# Minibinder design review: a Methanobacterium RelE/StbE toxin

The target was a type II toxin-antitoxin system mRNA interferase toxin of the RelE/StbE family, from Methanobacterium.

Target sequence: MTFFLDVSDEAKHRLRKLKKKDPELTKRILKKFDLIIKNPYHYEVLKGDLHDARKAPVGDKYRIIFDIHEDEKSVIILLFGHRKDIYTKNELFKAFQKSKKRR

Starting binder sequence: EELSEEEREAERIAEEVADAIGDSNDFDPNSTRDERFDKVLEKIAKKDGKHTVAELRAMKGLPSFSLFRVLFRIFFE

All structures and binding effects described here were computed, not measured.

## The faces of binder helices 1 and 4

Candidate 1 combined p.Ser64Asn, in a binder loop, with p.Val70Phe in helix 4. The starting design could not be placed reliably on the target, so neither old residue had assignable contacts. The pair was a predicted loss for binding. Its placement was also uncertain, leaving no contacts to explain the result.

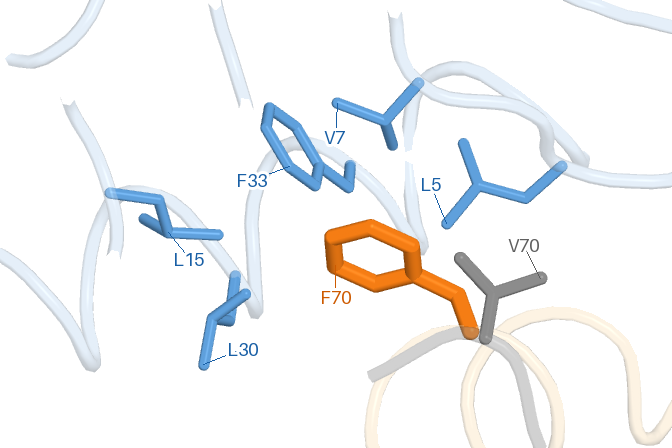
p.Val70Phe near target Leu5, Val7, Leu15, Leu30 and Phe33, with the old side chain gray, the new one orange and target residues blue. Dashes in these pictures mark polar contacts in a single prediction; the text follows the consensus of the predictions, so the two can differ.

Candidate 2 made p.Glu11Ser and p.Gly22Val in helix 1, again with no known prior contacts. The model suggested that they left affinity far higher than before, and both entered the baseline. Ser11 hydrogen-bonded to target Lys38, while Val22 packed against target Pro23, Thr26 and Lys27. Valine plausibly supplied a nonpolar surface that glycine lacked, though the gain could not be apportioned.

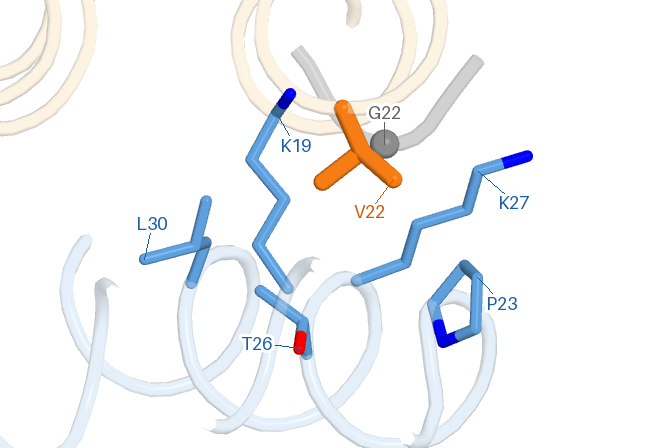
p.Gly22Val beside target Lys19, Pro23, Thr26, Lys27 and Leu30.

Candidate 3 paired p.Ile21Tyr in helix 1 with p.Leu71Ile in helix 4. Ile21 had grazed target Lys19 and Leu30, and Leu71 had rested on target Leu30 and Phe33. Their predicted effect was to weaken binding greatly. No dependable pose remained. Tyrosine's bulk or isoleucine's earlier branching may have spoiled the fit around target Leu30.

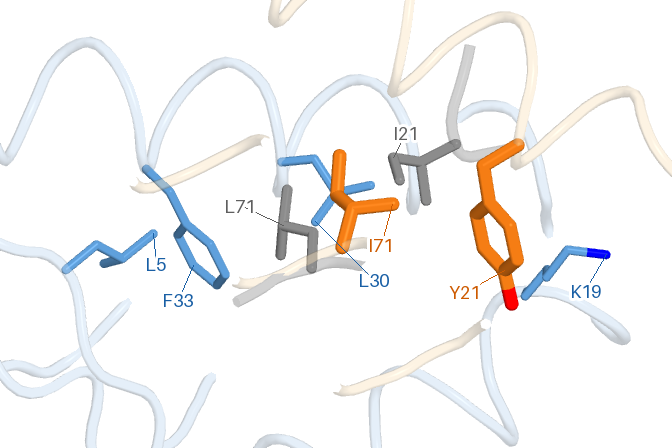
p.Ile21Tyr and p.Leu71Ile with target Leu5, Lys19, Leu30 and Phe33.

Candidate 4 carried p.Ser11Gln and p.Ser64Gln, replacing the hydrogen-bond partner of target Lys38 and a loop residue that brushed target Thr2. Computed affinity turned out lower. Gln11 bonded to target Asp34 instead, and Gln64 made no lasting contact. Binder Asp19 gained packing on target Lys27, but binder Ala18 lost target Leu30 and Lys31, and binder Asn25 lost its bond to target Lys19. The longer side chain at 11 may have shifted helix 1.

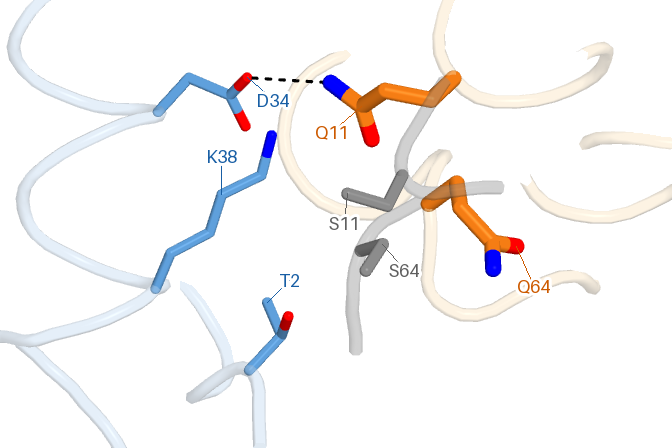
p.Ser11Gln and p.Ser64Gln with target Thr2, Asp34 and Lys38.

Candidate 5 introduced p.Ala14Tyr and p.Ile74Tyr. Ala14, in helix 1, had just reached target Asp34. Ile74, in helix 4, had packed against target Val7 and Lys12 and hydrogen-bonded through its backbone to target Arg16. With these mutations, the binder was predicted to rank far below the baseline. Its placement became uncertain, perhaps because one or both sites lacked room for a ring.

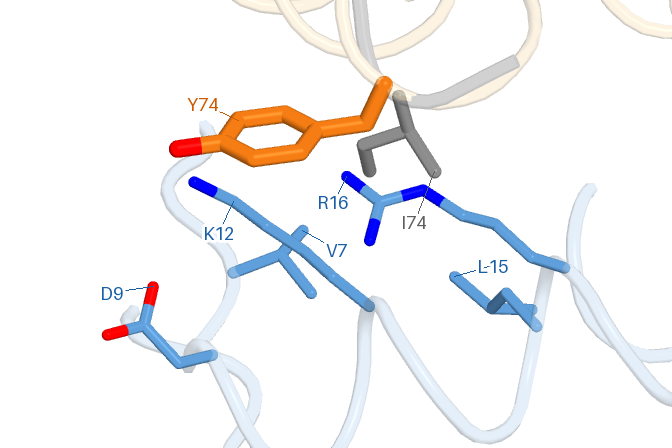
p.Ile74Tyr, laid onto the earlier design's pose, with target Val7, Asp9, Lys12, Leu15 and Arg16.

Candidate 6 used p.Ser11Trp and p.Val22Leu, altering the contacts with target Lys38 and with the target's Pro23, Thr26 and Lys27 patch. This was a large predicted loss for binding. No reliable pose emerged. Both side chains had grown, and either might have held helix 1 off the surface.

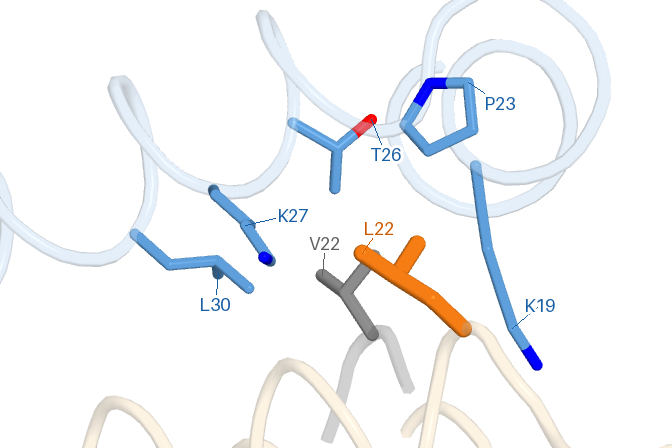
p.Val22Leu beside target Lys19, Pro23, Thr26, Lys27 and Leu30.

## The target's strand and helix surfaces

Candidate 7 joined p.Asn25Asp to p.Leu67Phe. The loop residue Asn25 had hydrogen-bonded to target Lys19, and Leu67 in helix 4 had lain against target Asp34. The model suggested higher affinity, and both mutations joined the baseline. Phe67 reached target Leu5 and Phe33 as well as Asp34, whereas Asp25 held no stable contact. Binder Pro63, Ser66 and Leu71 lost contacts with target Phe4, Leu5 and Phe33, respectively. The ring's broader hydrophobic packing probably outweighed those losses.

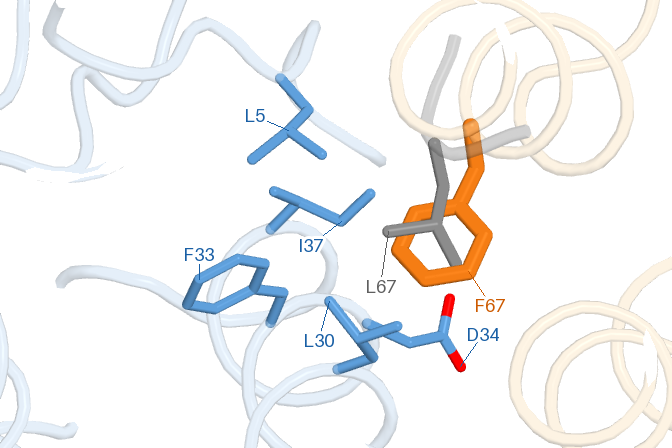
p.Leu67Phe among target Leu5, Leu30, Phe33, Asp34 and Ile37.

Candidate 8 made p.Asp23Asn and p.Pro63Lys. Asp23, in helix 1, had formed a salt bridge with target Lys27, and the loop residue Pro63 had packed against target Thr2. The modelled effect was to weaken binding. Asn23 lost contact, while Lys63 packed on target Thr2 and Phe4 and bonded to the Thr2 backbone. Helix 1 rearranged its contacts, with binder Glu15 replacing Asp19 in a salt bridge to target Lys31, and binder Phe75 left target Arg16. Losing a negative charge and adding a positive one may have suited this lysine-rich target poorly.

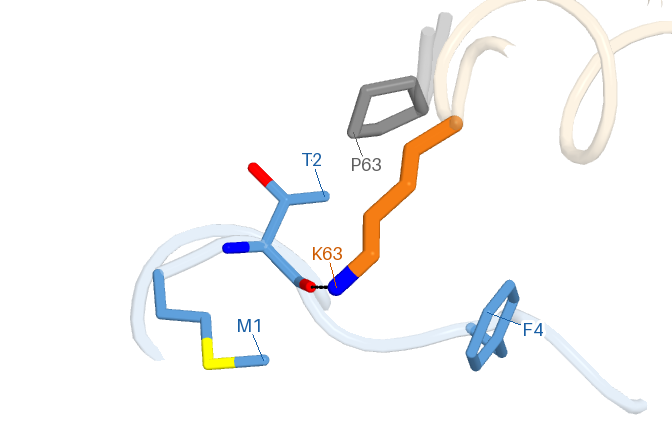
p.Pro63Lys with target Met1, Thr2 and Phe4.

Candidate 9 combined p.Ser11Gln with p.Phe75Leu. Ser11 by then only skimmed target Lys38, while Phe75 in helix 4 covered target Leu15, Arg16 and Lys19. Predicted affinity turned out far lower. The binder no longer had a well-defined pose. Since Gln11 had allowed one in candidate 4, suspicion fell on the loss of the ring, which could lie along the nonpolar stems of arginine and lysine.

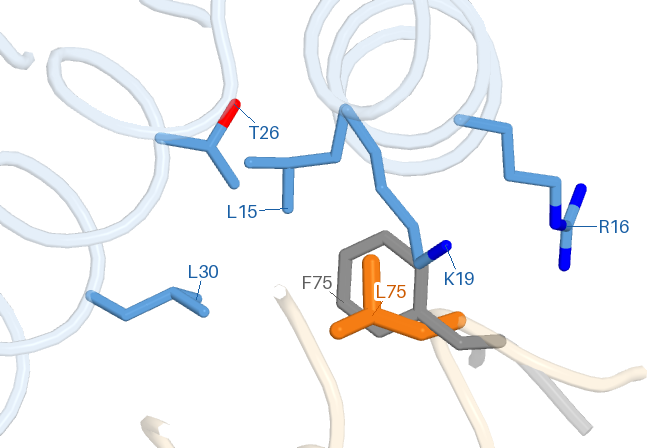
p.Phe75Leu with target Leu15, Arg16, Lys19, Thr26 and Leu30.

Candidate 10 brought p.Val22Thr and p.Ser24Ala. Val22 had sat on target Pro23, Thr26 and Lys27, and the backbone of loop residue Ser24 had bonded to target Lys19. With this pair, the binder was expected to rank below the baseline. The same contacts persisted, so they did not explain the drop. Threonine's hydroxyl may have been less suited to that patch than valine's methyl group.

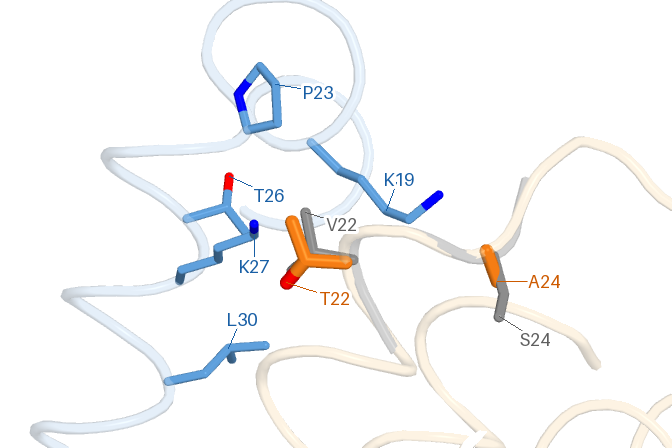
p.Val22Thr and p.Ser24Ala with target Lys19, Pro23, Thr26, Lys27 and Leu30.

Candidate 11 paired p.Ser11Ala, at the faint contact with target Lys38, with p.Asp23Asn, at the salt bridge to target Lys27. Together they were a large predicted loss for binding. Ala11 still grazed Lys38, and Asn23 again disengaged. Binder Glu15 and Asp19 formed new salt bridges to Lys27, and Glu15 took over target Lys31 as binder Ala18 and Asp19 lost it. Two declines involving Asn23 suggested that the charge mattered, although the missing serine hydroxyl could also have contributed.

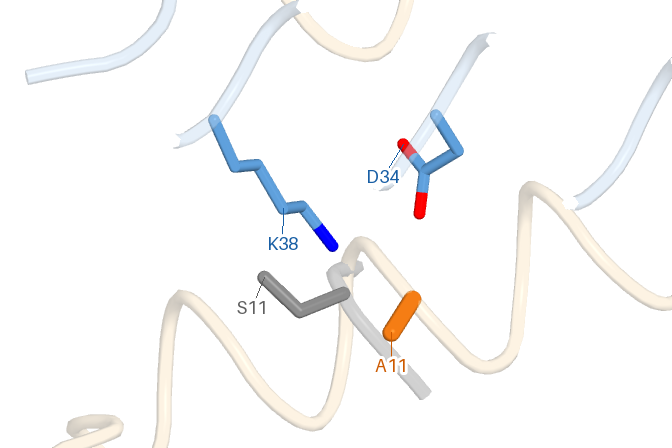
p.Ser11Ala near target Asp34 and Lys38.

Candidate 12 introduced p.Lys60Ser in helix 3 and p.Ser66Asn in helix 4. Lys60 had no persistent target contact, and Ser66 had lightly touched target Phe4. The model suggested that affinity rose, and both were carried into the baseline. Asn66 packed against Phe4 and hydrogen-bonded to the backbone of target Leu5, while Ser60 stayed clear. The longer amide plausibly reached the strand more easily, though removing a positive charge may also have helped.

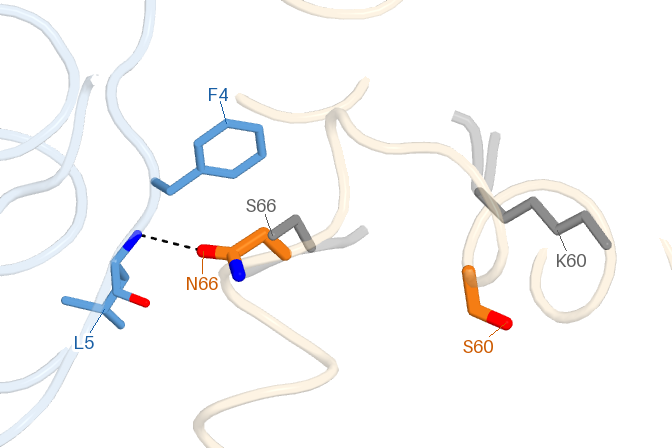
p.Ser66Asn and p.Lys60Ser, with target Phe4 and Leu5.

Candidate 13 combined p.Leu3Thr, at a loop position without target contacts, with p.Phe67Leu, at the ring now touching target Leu5, Phe33, Asp34 and Ile37. Their computed effect was to weaken binding. Leu67 retained only Asp34, and Thr3 engaged nothing. This mirrored candidate 7 and supported a preference for phenylalanine, although neither comparison changed position 67 alone.

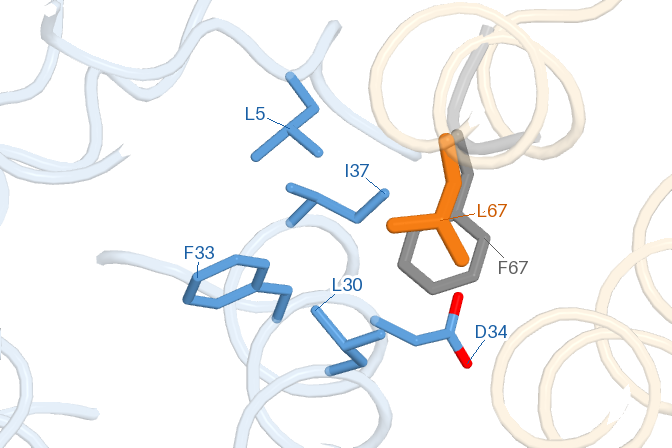
p.Phe67Leu among target Leu5, Leu30, Phe33, Asp34 and Ile37.

## Binder positions outside the contact surface

Candidate 14 made p.Asp38Gln and p.Asp48Val in helix 2, where neither aspartate had consistently touched the target. Predicted affinity turned out higher, and both mutations entered the baseline. The new residues also stayed off the target, so contacts offered no explanation. Replacing aspartate, a poor helix former, might have steadied the fold.

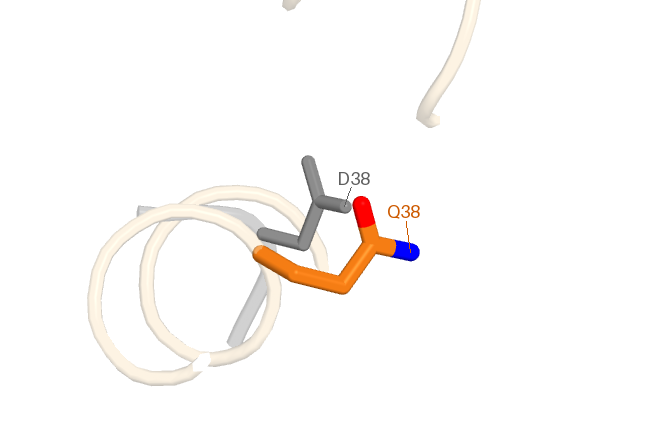
p.Asp38Gln, with no target residue close enough to draw.

Candidate 15 carried p.Val53Ala and p.Gly61Glu in helix 3, both without regular target contacts. With them, the binder was predicted to rank far below the baseline. Neither new residue engaged the target, and added packing between binder Ile74 and target Leu15 did not explain the decline. Lost internal packing or glycine's backbone freedom may have mattered.

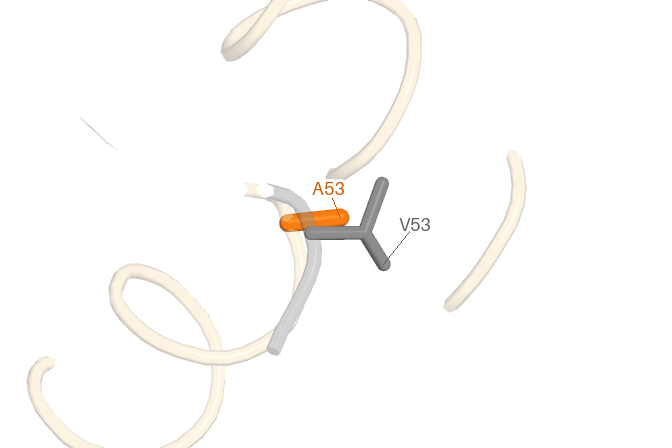
p.Val53Ala, with no target residue close enough to draw.

Candidate 16 paired p.Ile13Ala in helix 1 with p.Asn30Ser in a loop, neither site having held a target contact. The pair was a large predicted loss for binding. Both remained uninvolved, and binder Pro63 gained packing on target Phe4, leaving the drop unexplained by contacts. Trimming isoleucine may have loosened the binder's core.

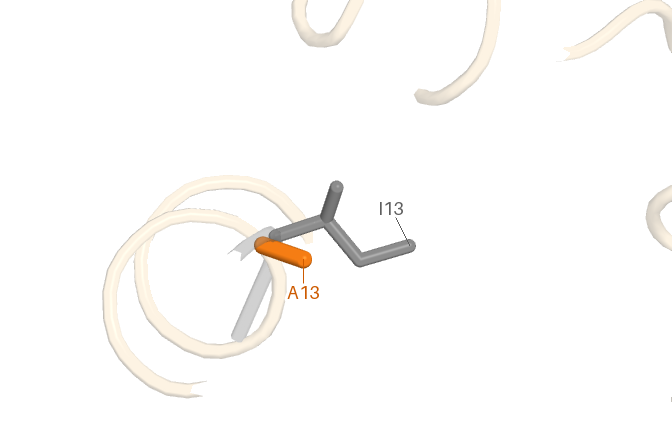
p.Ile13Ala, with no target residue close enough to draw.

## The assembled interface

Candidate 14 was the best design overall, with a confidently modelled interface and predicted binding far above the starting design's. It retained p.Glu11Ser, p.Gly22Val, p.Asn25Asp, p.Asp38Gln, p.Asp48Val, p.Lys60Ser, p.Ser66Asn and p.Leu67Phe.

Final binder sequence: EELSEEEREASRIAEEVADAIVDSDDFDPNSTRDERFQKVLEKIAKKVGKHTVAELRAMSGLPSFNFFRVLFRIFFE

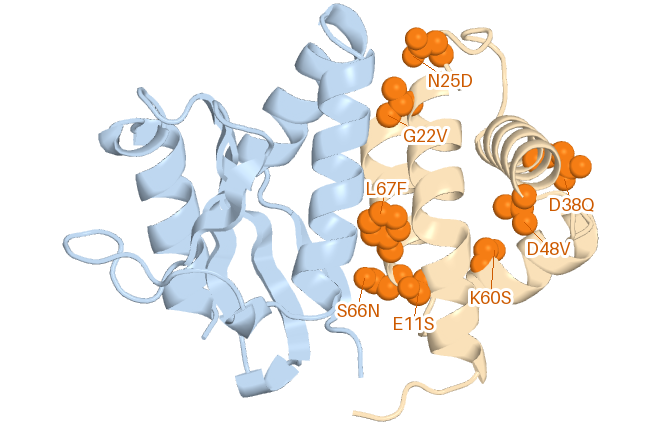
The whole final complex, with the target pale blue, the binder pale orange and side chains that differ from the start as orange spheres.

Along binder helix 1, the predictions favored small residues and negative charge: Ser11 for target Lys38, alanines at 14 and 18 against target Asp34 and Lys31, and Asp19 and Asp23 to pair with target Lys31 and Lys27. Compact, nonpolar Val22 suited target Pro23, Thr26 and Lys27. Binder Glu7 and the Ser24 backbone added hydrogen bonds to target Thr2 and Lys19.

Along helix 4, they favored an amide at 66 to meet the target Leu5 backbone, followed by a hydrophobic face. Phe67 spanned target Leu5, Phe33, Asp34 and Ile37, and Phe75 covered target Leu15, Arg16 and Lys19. Between those rings, aliphatic Val70 met target Leu5, Leu71 met target Leu30, and Ile74 met target Val7 and Lys12.

Because mutations came in pairs, these preferences remained inferences. The predictions weighed against enlarging binder positions 11, 14, 21, 22, 70 or 74, swapping Leu71 for isoleucine, shrinking either phenylalanine, making position 22 polar or neutralizing Asp23. They also cautioned against trimming Ile13 or Val53, which may have supported the fold that presented both helices to the target.